# Tuning a minibinder against a penicillin-binding C-terminal domain-containing protein

The target is a penicillin-binding C-terminal domain-containing protein from a plant metagenome, and the sequence used here may represent a single domain of it.

Target sequence: MILSEPRADFLEKGIVYLPFRVENMTILPLYAEIHGKDVTALRPKIGHLHVRVDGNAWSWIHAQTDPIYFSTLPPGVHQVSLELADAAHTVIETQTITLVVP

Starting minibinder, 88 residues: GPLTKEEIRREIVKLLRRYLKNVRIVLYDDELDDKLQVDGYTRDYKLIFVIGDDEIQFQWRSRRGLRPAPLTKLKSLREVERAIKRFR

The site lies largely on the target's strands, which present the aromatic residues Trp58, Trp60, Tyr69 and Phe70 along with Ile61 and the polar His50, Arg52, Ser59 and Gln64. Loops contribute Tyr31, Ser71 and His89, and a helix adds Glu33.

All structures and binding outcomes described here are computed, not measured. Each trial changes the binder and is compared with the running best, which at first is the starting design.

## The binder's strands and the target's aromatic patch

What does Y41F do in the binder's second strand? The modelled interface improves, and the change is carried forward. Tyr41 hydrogen-bonds to the target's Gln64, whereas Phe41, lacking the hydroxyl, only grazes it. The binder's Ala69 also gains a backbone hydrogen bond to target Ser71. One possible reading is that the hydroxyl's bond does not repay the cost of taking it out of water.

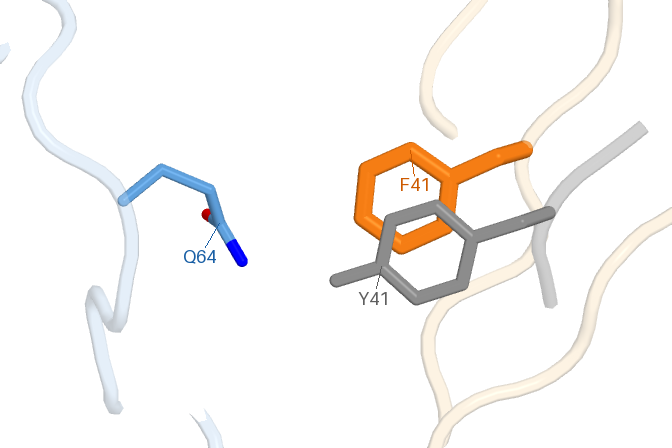
Y41F beside target Gln64, with the old side chain in gray, the new one in orange and the target in blue. Each close-up shows one of several predicted models, with close polar atoms joined by dashes; a bond that most other predictions lack is treated as absent in the text.

How does L71M, in the loop before the binder's fifth strand, compare? Predicted affinity is essentially unchanged, so Leu71 stays. Both side chains rest against the target's Trp58, Trp60 and Phe70, and both backbones pair with its Ser71. Elsewhere, binder Arg61 loses its salt bridge to target Asp66 but gains a hydrogen bond to the backbone of target Tyr69. The aromatic patch seems to accept a flexible hydrophobic residue of about leucine's size.

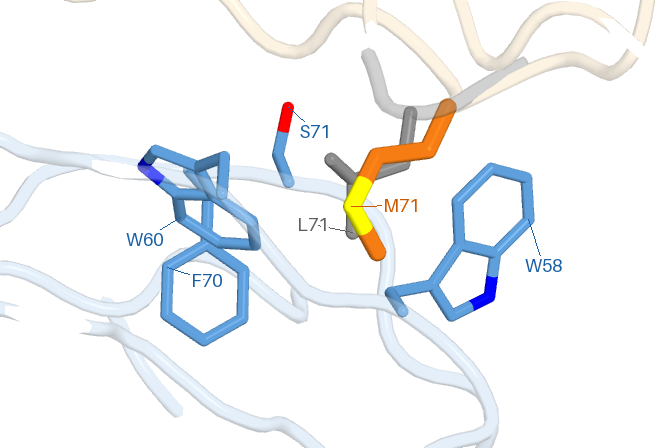
L71M with target Trp58, Trp60, Phe70 and Ser71.

What follows from K35S/K73W, in the second and fifth strands? Predicted affinity decreases sharply, and both changes are dropped. Ser35 touches the target's Trp58 but lacks the hydrogen bond that Lys35 makes to target Ser59. Lys73 lies against that same tryptophan, while Trp73 merely brushes target Asn56. Binder Gln57 also loses its bond to the Ser59 backbone. The reach of the lysines may matter, though this trial cannot divide the loss between them.

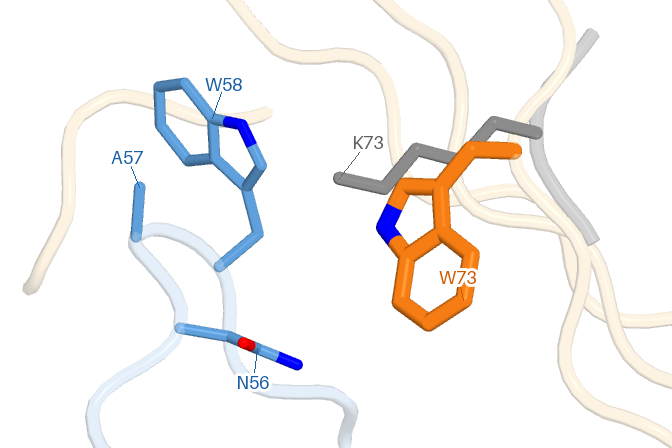
K73W with target Asn56, Ala57 and Trp58.

How does the binder fare with L3M/D29Y? It ranks higher and becomes the running best. Loop position 3 makes no lasting target contact as either residue. In the first strand, Asp29 sits close to the target's Glu33, placing two negative charges together. Tyr29 removes that pairing and keeps the backbone hydrogen bond to target His89, while binder Gln57 gains a bond to the backbone of target Ala57. Relief of repulsion is a plausible explanation, although neither change is tested alone.

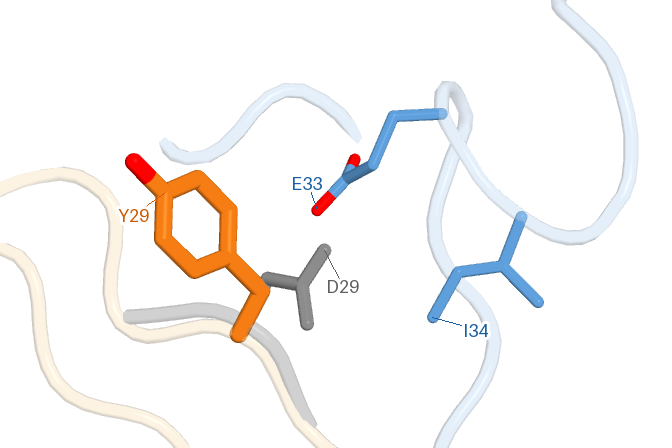
D29Y near target Glu33 and Ile34.

What happens when Y28F/F41H/L71Y/T72V are made together? The modelled interface deteriorates severely, and none is kept. No reliable bound arrangement emerges, so the new contacts are unknown. In the running best, Tyr28 hydrogen-bonds to target Gln64 and Phe41 leans on it, Leu71 sits in the aromatic patch, and Thr72 skims target Trp58. A tyrosine at 71 might crowd the patch, but any of the changes could contribute.

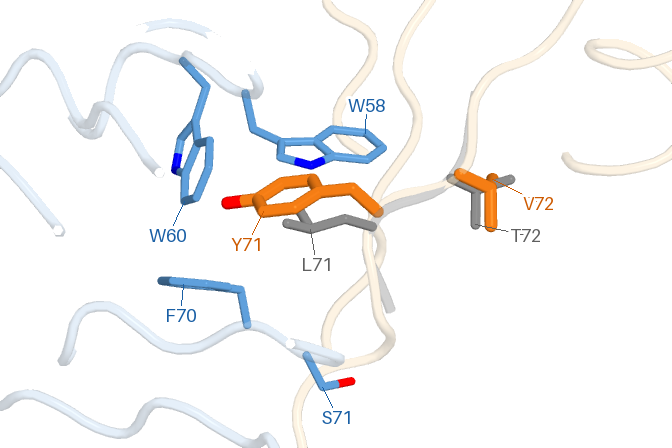
L71Y/T72V laid onto the earlier design's pose, with target Trp58, Trp60, Phe70 and Ser71.

## Around the target's Trp58

What does K73W do alone? It is predicted to destabilize the complex, and Lys73 remains. The lysine's packing against target Trp58 gives way to glancing contact with Ala57 and Trp58. The binder also loses Gln57's bond to the Ala57 backbone and Leu71's contact with target Phe70. A rigid indole apparently fits here less well than a slender chain that can lie along the target's ring.

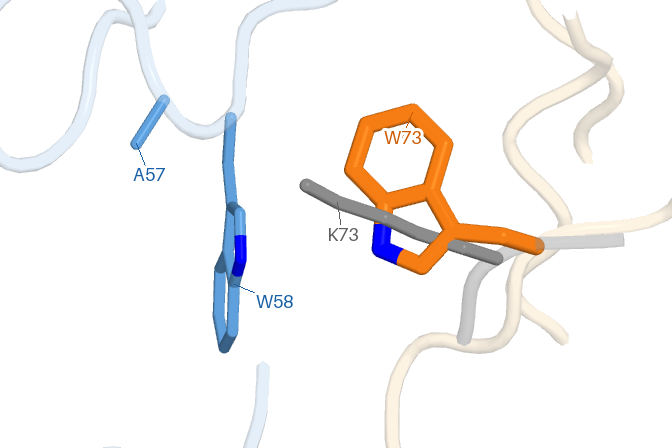
K73W beside target Ala57 and Trp58.

What is the effect of Q57F in the fourth strand? Predicted affinity decreases, so the change is set aside. Binder Gln57 both touches target Trp58 and hydrogen-bonds to the target backbone at Ala57 and Ser59. Phe57 preserves only the tryptophan contact. The amide probably matters because it satisfies backbone groups that a phenyl ring cannot.

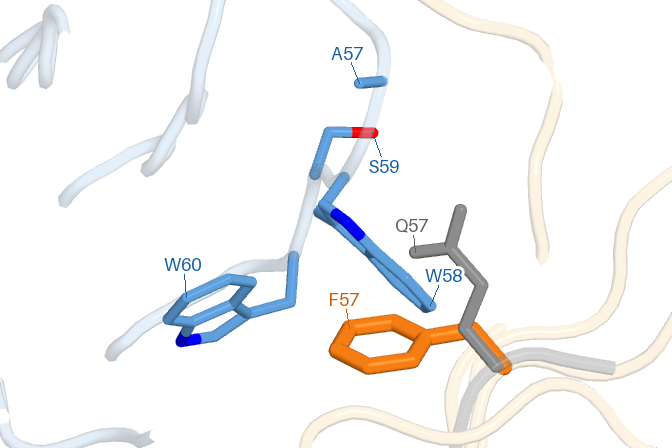
Q57F with target Ala57, Trp58, Ser59 and Trp60.

Where does Q57D/L71V rank? It ranks far lower and is discarded, with no dependable placement on the target from which to read contacts. Aspartate is shorter than the binder's Gln57 and lacks its hydrogen-bond donor. Valine is shorter than Leu71 and may not reach as far among the target's aromatic rings. Either or both could account for the result.

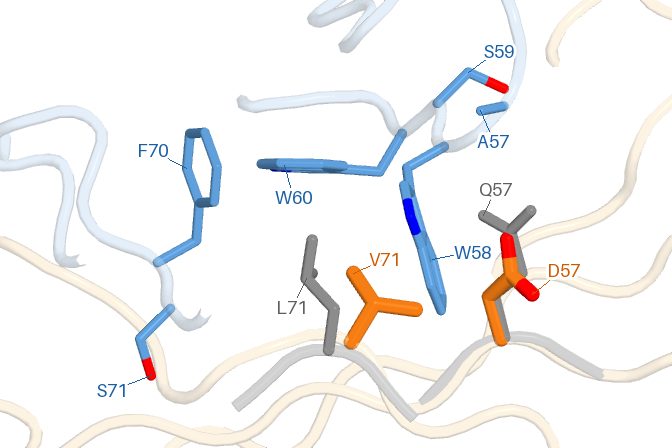
Q57D/L71V superimposed on the earlier design's pose, with target Ala57, Trp58, Ser59, Trp60, Phe70 and Ser71.

What comes of K73R? The predicted effect is neutral, and the running best keeps its lysine. Arg73 also lies against target Trp58 and adds a hydrogen bond to the backbone of target Ala57. Both long, positive side chains seem to suit this spot, and the extra bond brings no evident advantage.

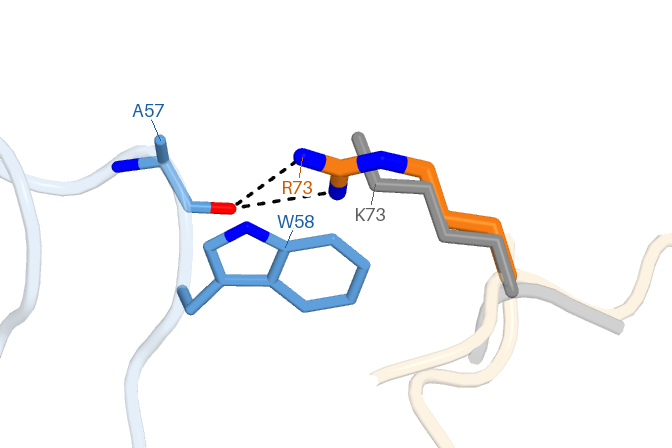
K73R next to target Ala57 and Trp58.

## Near the target's Gln64, Arg52 and Tyr31

What happens when F41Y restores the original ring? The modelled interface deteriorates, so Phe41 stays. Tyr41 recovers its hydrogen bond to target Gln64, but the binder's Tyr28 loses its own bond to that residue. Packing also disappears between binder Val26 and target Pro29, and between binder Arg61 and target Tyr69. The result agrees with the first trial and suggests that the hydroxyl unsettles other contacts.

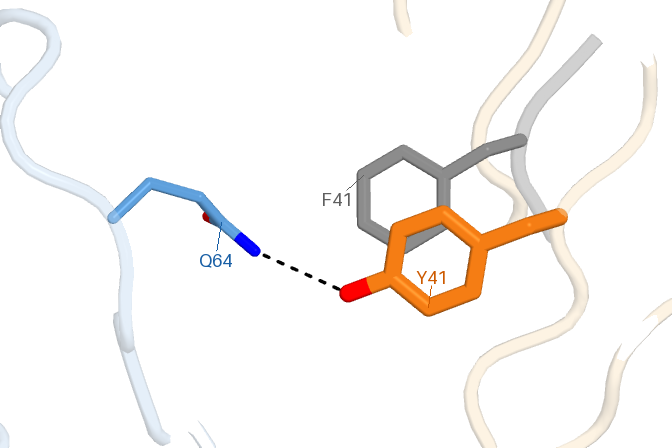
F41Y with target Gln64.

How does D33Y play out in the loop after the first strand? The predicted effect is negative, and Asp33 is retained. The aspartate forms a salt bridge with the target's Arg52. Tyr33 instead hydrogen-bonds to that arginine and rests against it and target Asn56, while binder Asp30 gains a bond to target His50. These additions apparently fail to make up for the lost charge pairing.

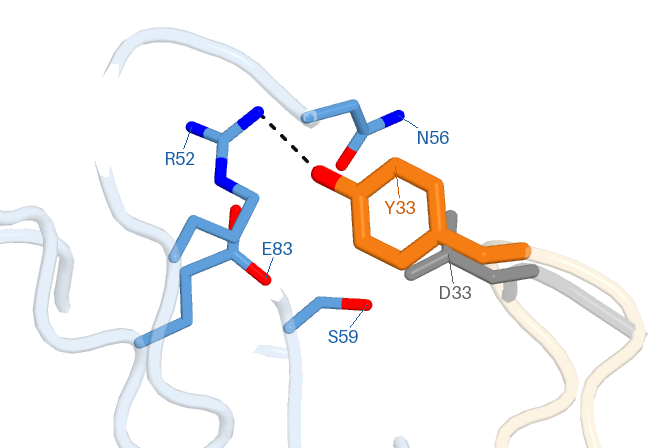
D33Y among target Arg52, Asn56, Ser59 and Glu83.

What does Y28H do in the first strand? Predicted affinity increases, and His28 enters the running best. Tyr28 spreads over the target's Pro29, Tyr31, Ile61 and Ala63 and bonds to its Gln64. The smaller histidine keeps contact with Tyr31 and Ile61 and hydrogen-bonds to Tyr31. Alongside it, binder Tyr29 now meets target Glu33, and binder Asp30 touches and bonds to target His50. A compact polar ring may let the whole strand settle more favorably.

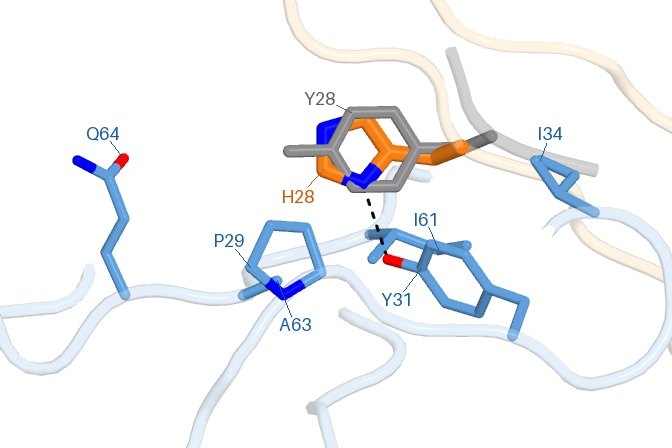
Y28H with target Pro29, Tyr31, Ile34, Ile61, Ala63 and Gln64.

## The binder's loops and adjoining strands

What is the effect of R88Q at the binder's C-terminus? The design ranks about the same, and the change is not adopted. Neither residue holds a contact with the target, which fits the outcome. Binder Asp30 loses its packing against target His50 at no apparent cost.

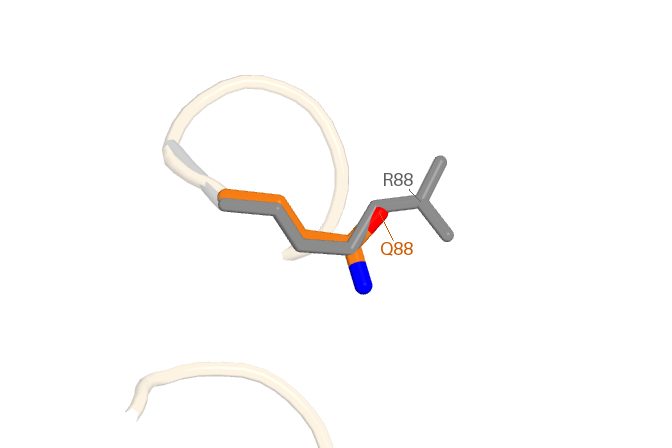
R88Q, with no target residue near enough to be drawn.

How does L32R fare in the loop after the first strand? Predicted affinity holds roughly steady, so Leu32 stays. The leucine touches target His50. Arg32 forms a salt bridge with target Glu83, lies against target His89 and bonds to its backbone, but also approaches the target's positive Arg52. Several contacts shift elsewhere, and attraction and repulsion may roughly cancel.

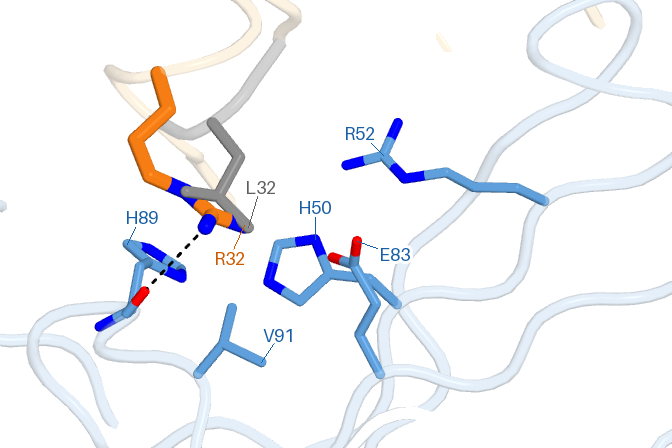
L32R amid target His50, Arg52, Glu83, His89 and Val91.

What does A69S do in the loop leading to the fifth strand? It is predicted to destabilize the complex greatly, and the running best is unchanged. Ala69 hydrogen-bonds through its backbone to target Ser71, whereas the serine variant cannot be placed on the target with confidence. Serine could make the same backbone bond, so the contacts do not explain a loss this large.

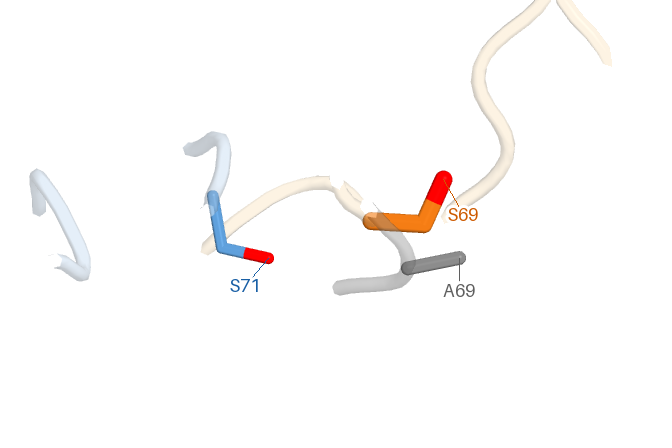
A69S laid onto the earlier design's pose, beside target Ser71.

What results from the strand changes D30V/K35T/Q59I/R61F? Predicted affinity decreases steeply, and the set is rejected. Val30 keeps Asp30's contact with target Ile61 but loses target His50, and Thr35 gives up Lys35's bond to target Ser59. Ile59 touches target Trp60 as Gln59 does. Phe61 stays against target Tyr69 without Arg61's bond to its backbone. The combined loss of hydrogen bonds is a likely cause, though no single change is isolated.

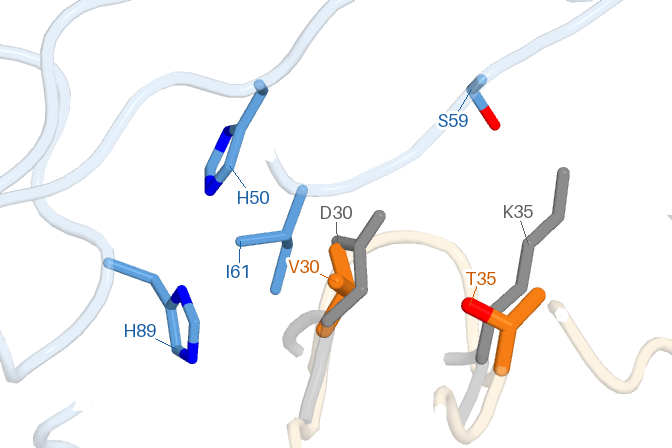
D30V/K35T with target His50, Ser59, Ile61 and His89.

What results from E31P/P68A/A69S/K73R? The combination is predicted to stabilize the complex and becomes the running best. Pro31 keeps Glu31's contact with target His89 while removing a negative charge near target Glu33. Ala68 still touches target Tyr69 but gives up Pro68's contacts with target Ile15, Phe70 and Ser71. Ser69 only grazes Ser71, without Ala69's hydrogen bond. Arg73 stays on target Trp58 and again bonds to the backbone of target Ala57. Among other shifts, binder Asp30 gains a salt bridge with target Arg52, and binder Asp33 a hydrogen bond to target Asn56.

Alone, K73R is neutral and A69S strongly unfavorable in the predictions, so context evidently matters. Charge relief may help, and replacing Pro68 may let the loop accommodate serine, but neither idea is tested separately.

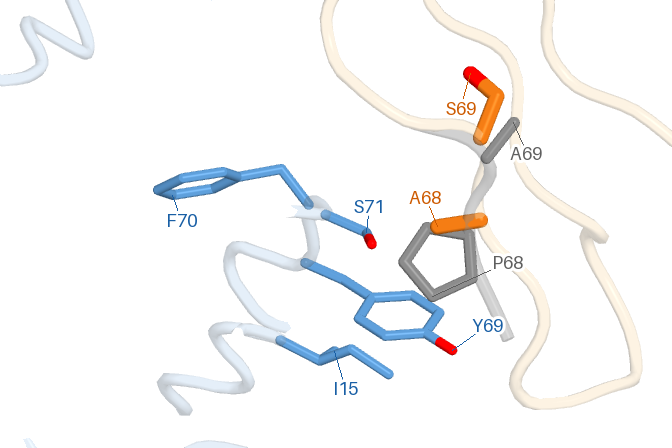
P68A/A69S with target Ile15, Tyr69, Phe70 and Ser71.

## The interface as a whole

The overall best design carries L3M/Y28H/D29Y/E31P/Y41F/P68A/A69S/K73R. It ranks far higher than the starting design, and its interface is predicted with confidence.

Its sequence: GPMTKEEIRREIVKLLRRYLKNVRIVLHYDPLDDKLQVDGFTRDYKLIFVIGDDEIQFQWRSRRGLRASPLTRLKSLREVERAIKRFR

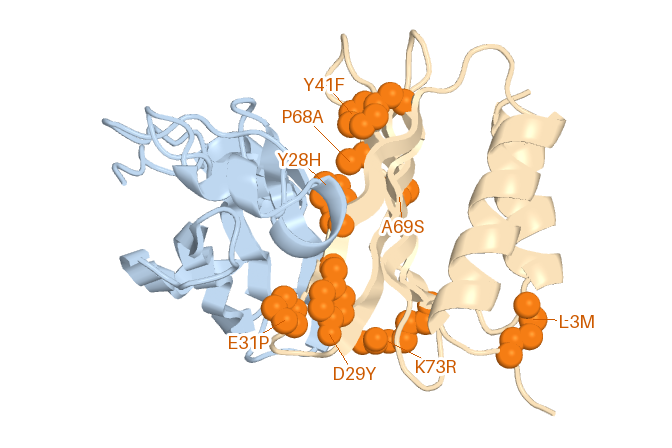
The whole final complex, with the target in pale blue, the binder in pale orange and side chains that differ from the start as orange spheres.

At the target's aromatic patch of Trp58, Trp60 and Phe70, the predictions favor leucine or methionine at binder position 71. Beside it, they favor lysine or arginine at 73 to lie along Trp58, and glutamine at 57 to combine packing with hydrogen bonding to the target backbone.

Across the more polar part of the site, they favor histidine at binder position 28 against target Tyr31, phenylalanine over tyrosine at 41 beside target Gln64, and aspartate at 33 opposite target Arg52. Evidence from grouped changes also supports uncharged residues at 29 and 31, and keeping the binder's Asp30, Lys35 and Arg61, which bond to the target's His50, Ser59 and Tyr69 respectively.

The predictions argue against bulky aromatics at binder positions 33, 57 and 73, against shortening 57 and 71 together, and probably against acidic residues near the target's Glu33. They disfavor serine at 69 as a lone change and accept it only in the combination tried.